# Nanobody variants against phosphoglycerate mutase

The target is 2,3-diphosphoglycerate-dependent phosphoglycerate mutase from Desulfovibrionaceae.

Target sequence: MKTVKIAFIRHSVTEWNEEGRIQGHFNSPLTEHGRELAAGWRETLEPHTFDAVLTSDLGRTIETANIITEGLELPTIQLPGLREQDWGEWSGLTMDELHAKFPGKLDEEVAKGWHFTPNNGENRTECAERGLKALEEGITEVLKTIDKDEIKILTVAHEGVIKSVIYKLLDHDFMPEERKLLKRRRLHWLNWNGKLSIARLNDEL

Starting nanobody, numbered sequentially along the chain: QLQLVESGGGLVQAGGSMRLSCAASRNILIEPEGWHRQAPGKQRELVAKIEDGSTFYADSVKGRFTISRDNTKNTVYLQMNSLKVEDTAVYYCAAYDDVVSSYYWGQGTQVTVSS

Predicted complex (target, then binder):
């Protein structure tokens, strides 16, 4: 019986992260600082000896994964189902532009927890469902090509889909004012044995 | 609407002290976490932050600056001692918005240290 462990991390810092601009399905490149940060993560991640990489199909996850795994020539699968939550009409807006154009709307949607839905976008439940399916598809593809008793997969994705997947696995209610369960720039471990489960959260990255 | 309420700043003589504060105006999980600064002609740099209970300081300010937090007021403070002319900059409060996964910056507070 094979053991599959999945390390789940967010992409590094992008230009739009520093501008305070919502990306969603849009992409901006990593900043120079973001590239340096991702290169530093290599030292933490290399000892785990990953066998494969999963990313979304958005450039920021692909670029982050390429930096982390430089020189390792690992099989890499790009999965559209691991994209960030679709922010619809709010995509590309800065926080100030969002509040000016849709006053009060962000707070109203946040209060809906799992039903948080940007205008013409995707809600968190939909994001979690496709994220889980994409992980299962990616793991299944890796298992077709790698025959080992223990397999470790590095997955680079986005904060929203990571939270949605993890909170779904924990049966979390996604309501505001909860203590922050997932810390920034941390490594989260999942197990796969035909079904995903949480192994450990918030390891140092 | 989220706003960072920054206070403090101004003109101070070298060797003097100054305290900056930054509070978030909303009651959602958005916390001010520290300051970055930008001197004329330079890129913005991290000065000090509190993230998850841990403090971090730029080497240029270690031992002179102290960051602290009052959770009851959702406010972070930067105590700046032994100020040098090189500390002259606009100081921007930084908060991370977990909902949009991006930084939110204050408007900035000028700190000028005269010799």

All structures and binding effects here are computed predictions, not experimental measurements.

1. Predicted affinity (Y103W): an improvement over the starting design. In the binder's CDR3, Tyr103 hydrogen-bonds to target Arg184. Trp103 instead rests against target Asn17 and pairs with it backbone to backbone, while binder Val100 loses contact with target Trp87. The larger ring probably helps seat this end of the loop. This variant becomes the incumbent.

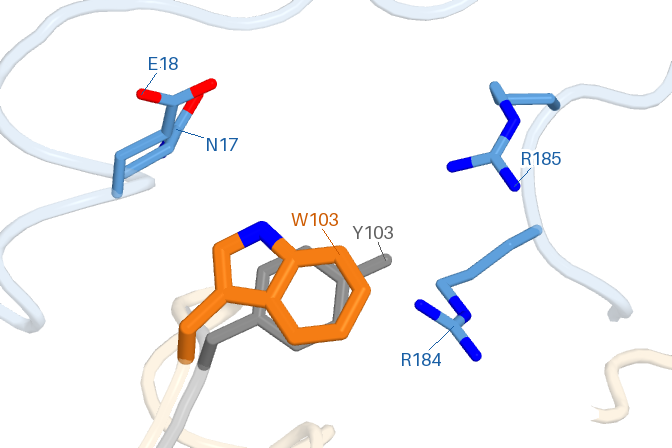
Y103W, with the old side chain in gray, the new one in orange, and target Asn17, Glu18, Arg184 and Arg185 in blue. In every panel, a dashed line is a polar contact in that particular model; the text follows the consensus of the predictions, so the two can differ.

2. In the S102T variant, the binder's predicted hold on the target is weaker. Ser102 in CDR3 lies against target Asn17 and Gly20. Threonine keeps Gly20, hydrogen-bonds to the Asn17 backbone and reaches target Met95, but binder Trp103 loses its Asn17 contacts and binder Trp105 its bond to the target Glu18 backbone. The added methyl group appears to unsettle its neighbours. Ser102 stays.

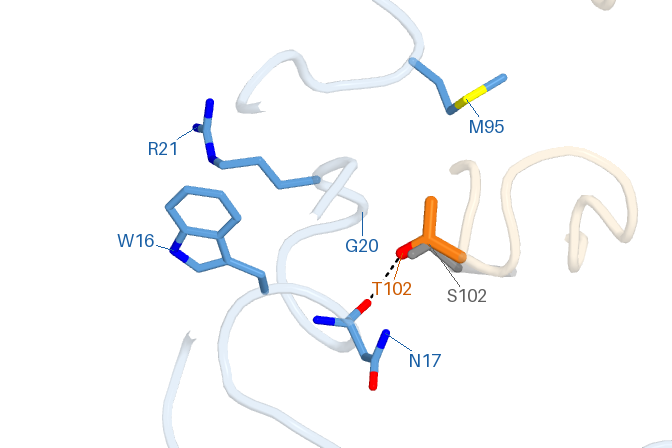
S102T beside target Asn17, Gly20 and Met95.

3. For I28F with Y96Q, computed binding worsens sharply. In the incumbent, CDR1 Ile28 touches target Pro176, and CDR3 Tyr96 hydrogen-bonds to target Arg10 while leaning on target Arg184. The variant yields no reliable bound structure, so its contacts cannot be read. Losing the tyrosine is a plausible cause, but the bulkier Phe28 may contribute. Neither mutation is kept.

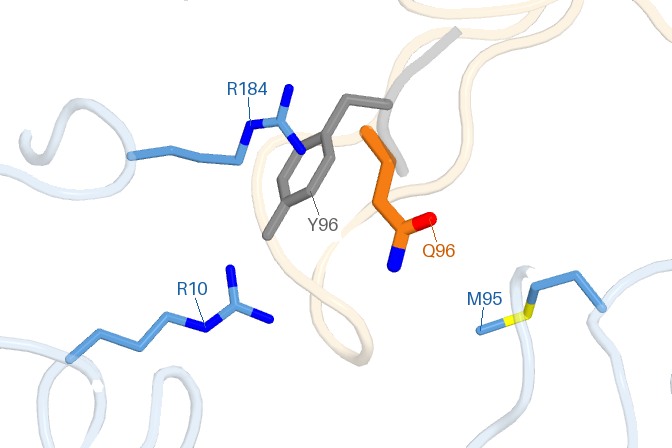
Y96Q with target Arg10, Met95 and Arg184.

4. Carrying E51L and S101G, the binder is predicted to bind much like the incumbent. In CDR2, Leu51 still touches target Arg184 but gives up the glutamate's salt bridges to Arg184 and Arg185. In CDR3, Gly101 loses packing against target Glu159 yet keeps the backbone hydrogen bonds to target Arg10 and Asn17, which need no side chain. Either the lost contacts matter little or the mutations offset each other. The incumbent stands.

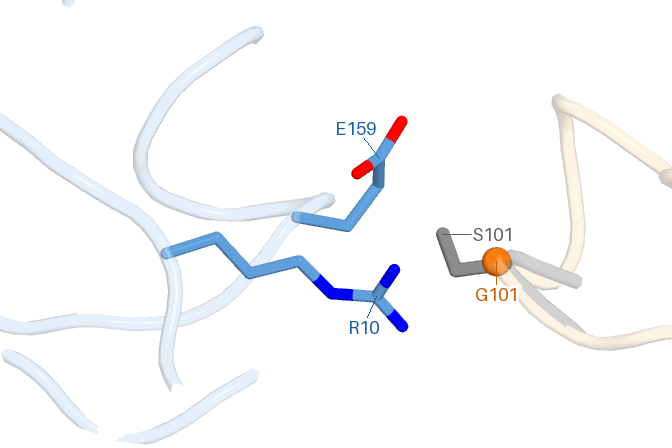
S101G with target Arg10 and Glu159.

5. With E33W installed, the nanobody is expected to be a far inferior binder. Glu33 in CDR1 forms a salt bridge with target Arg184, whereas tryptophan finds no lasting partner. The binder shifts, and despite some new contacts, its Glu51 loses the bridge to target Arg185 and its Tyr96 the bond to target Arg10. Lost charge, added bulk or both could be responsible. Glu33 is retained.

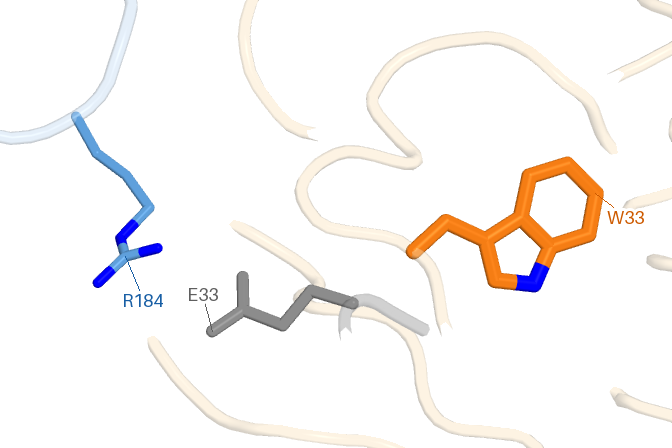
E33W with target Arg184.

6. The E31D mutation seems to do little to predicted binding. Glu31 in CDR1 has no consistent contact with the target, and the shorter aspartate gains a salt bridge to target Lys180. Such a pair may earn little once the cost of taking both charges partly out of water is paid. The mutation is not carried forward.

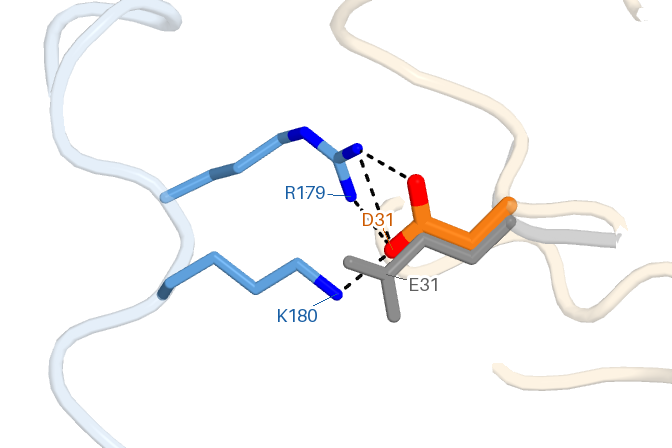
E31D near target Arg179 and Lys180.

7. Predicted affinity (Y96E): a decline from the incumbent. Glutamate at this CDR3 position forms salt bridges with target Arg10, Arg184 and Arg185, while binder Ser102 loses packing against target Asn17 and binder Tyr104 its hydrogen bond to target Asp96. Although an acid looks well matched to these arginines, the new pairs apparently do not make up for the tyrosine and the contacts lost along the loop. Tyr96 stays.

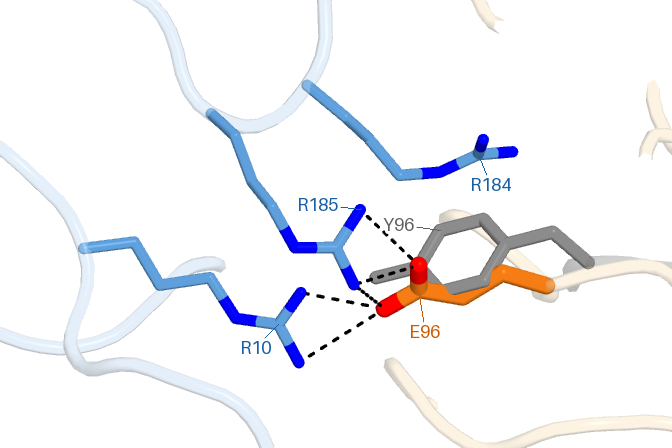
Y96E among target Arg10, Arg184 and Arg185.

8. In the S102P variant, the modelled hold on the target is far weaker. Binder Ser102 fits against target Asn17 and Gly20, but with proline the nanobody cannot be placed with confidence. Proline restricts the backbone and removes its amide hydrogen, which probably suits this stretch poorly, since both flanking residues bond to the target through their backbones. The variant is dropped.

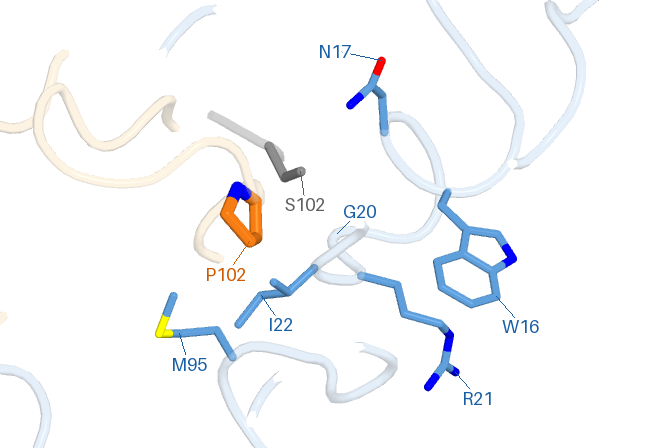
S102P with target Asn17, Gly20, Ile22 and Met95.

9. For Y96F with D97E, both in CDR3, computed binding worsens. Phe96 still leans on target Arg184 but, lacking the hydroxyl, loses the hydrogen bond to target Arg10. Glu97 lies against target Met95, which Asp97 only grazes. The missing hydroxyl is a reasonable suspect, though a charge pressed against methionine could also cost something. Both mutations are set aside.

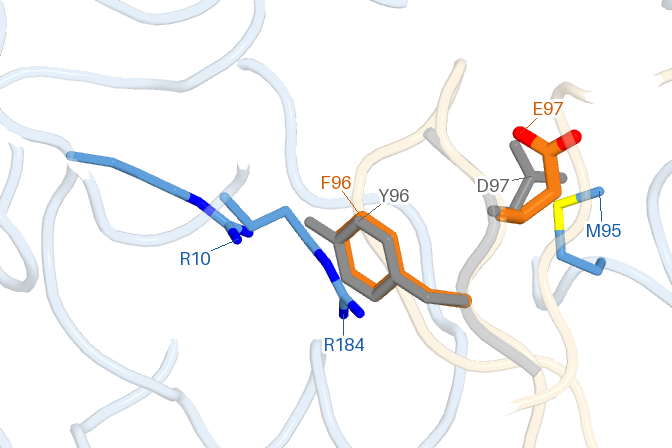
Y96F and D97E with target Arg10, Met95 and Arg184.

10. Carrying V100W, the binder is predicted to bind far worse than the incumbent. Val100 in CDR3 nestles against target Ile22 and Met95, and no trustworthy complex emerges with tryptophan in its place. The site is hydrophobic, so the likely problem is size: an indole needs much more room than valine. The incumbent is unchanged.

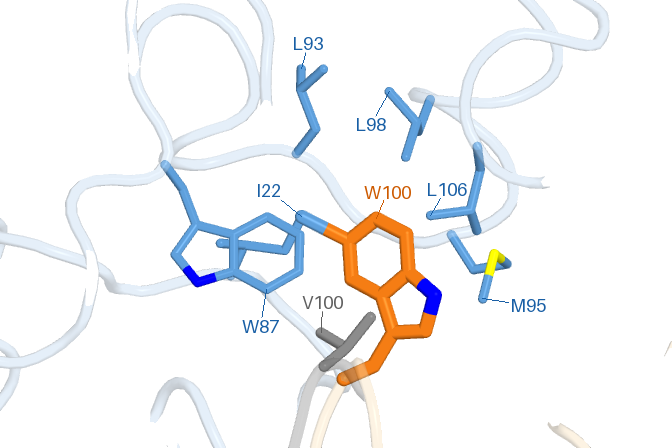
V100W among target Ile22, Trp87, Met95 and Leu106.

11. With Y96H installed, the nanobody is expected to be an inferior binder. Histidine keeps the contact with target Arg184 but not the hydrogen bond to target Arg10, and binder Ser102 and Trp103 lose contacts with target Asn17. Together with the earlier replacements, this suggests that the position favors tyrosine's combination of a ring and a far-reaching hydroxyl. Tyr96 is kept.

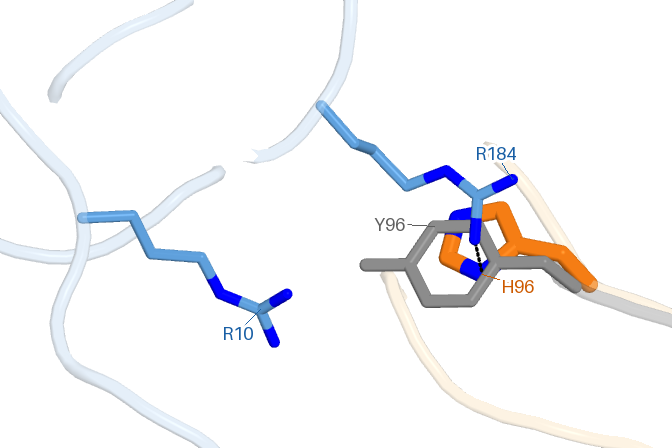
Y96H with target Arg10 and Arg184.

12. The I28V mutation seems to leave modelled binding about where it is. The smaller CDR1 residue trades contact with target Pro176 for a backbone hydrogen bond to target Arg179, and binder Asp98 no longer rests on target Lys180. These changes may roughly cancel. Ile28 remains.

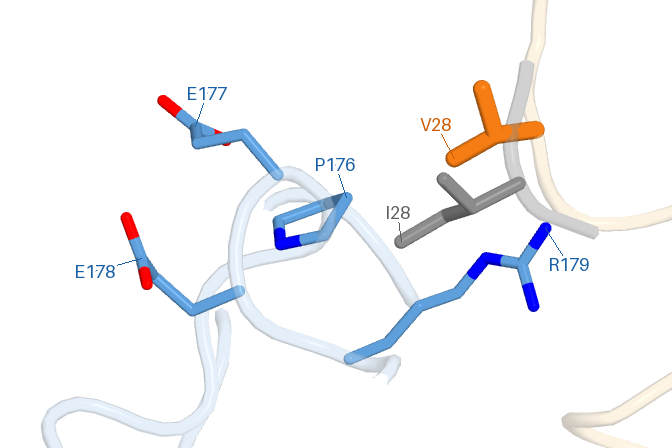
I28V beside target Pro176, Glu177, Glu178 and Arg179.

13. Predicted affinity (D98T): an improvement over the incumbent. Asp98 in CDR3 holds a negative charge close to target Glu159. Neutral threonine removes that charge and keeps the backbone hydrogen bond to target Lys163, although packing against target Lys180 is lost. With no new contact formed, relief of repulsion is the likeliest explanation. D98T joins Y103W in the new incumbent.

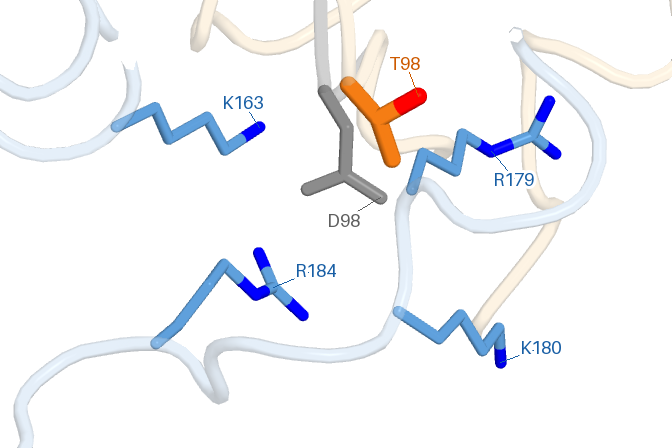
D98T with target Lys163, Arg179, Lys180 and Arg184.

14. In the S102T variant of this new incumbent, the predicted hold on the target is far weaker. Thr102 again touches target Gly20 and Met95 and bonds to the Asn17 backbone. Binder Trp103 again loses its backbone pairing with Asn17, and this time binder Tyr104 loses its bond to target Asp96. The repeat suggests that a branched side chain here distorts the loop. Ser102 is retained.

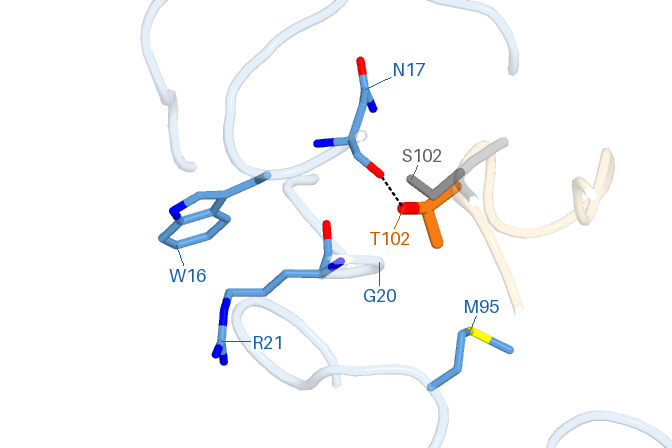
S102T with target Trp16, Asn17, Gly20, Arg21 and Met95.

15. For D97V with V100I, computed binding improves. In CDR3, Val97 sits against target Met95, which the aspartate only brushes, while Ile100 keeps target Ile22 and Trp87 and lets go of Met95. In CDR1, Ile28, Leu29 and Ile30 gain contacts with target Pro176, Leu106 and Met95 respectively, though binder Thr98 loses its bond to target Lys163. Better nonpolar coverage probably explains the gain, but neither mutation can be credited alone. Both are kept.

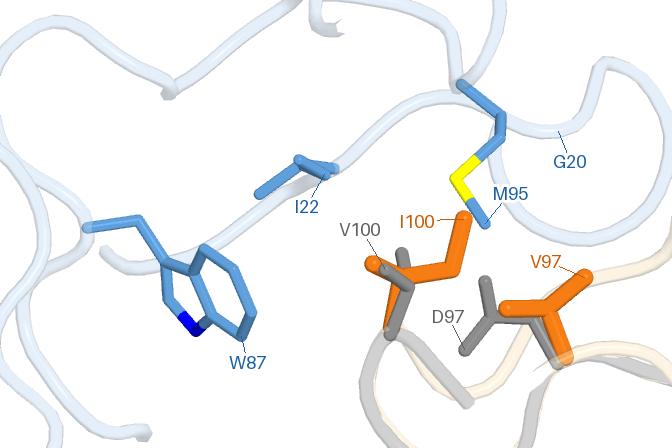
V100I and D97V with target Gly20, Ile22, Trp87 and Met95.

The best design overall carries D97V, D98T, V100I and Y103W. Its interface is modelled with confidence, and it is predicted to bind far better than the start.

Final sequence: QLQLVESGGGLVQAGGSMRLSCAASRNILIEPEGWHRQAPGKQRELVAKIEDGSTFYADSVKGRFTISRDNTKNTVYLQMNSLKVEDTAVYYCAAYVTVISSWYWGQGTQVTVSS

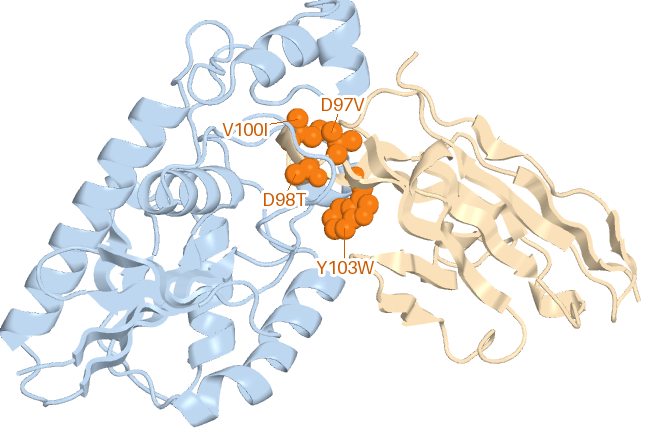
The final complex, with the target in pale blue, the binder in pale orange and the side chains that differ from the start as orange spheres.

The predictions favor an interface carried mainly by CDR3. Facing the target's basic patch of Arg10, Arg184 and Arg185, they favor tyrosine at binder position 96, supported by Glu33 in CDR1. More salt bridges are not reliably better: Glu96 does worse, Asp31 adds little, and losing those of Glu51 is tolerated, at least alongside S101G. Near target Glu159, neutral threonine is preferred to aspartate at binder position 98.

Against the target's hydrophobic Ile22, Trp87 and Met95, the predictions favor moderately sized aliphatic side chains, with binder Val97 and Ile100 supported as a pair. Along target Asn17 and Gly20, they favor a small serine at binder position 102 and tryptophan at 103, with the loop's backbone hydrogen bonds intact. The binder changes they argue against are tryptophan at 33 or 100, threonine or proline at 102, and replacement of Tyr96.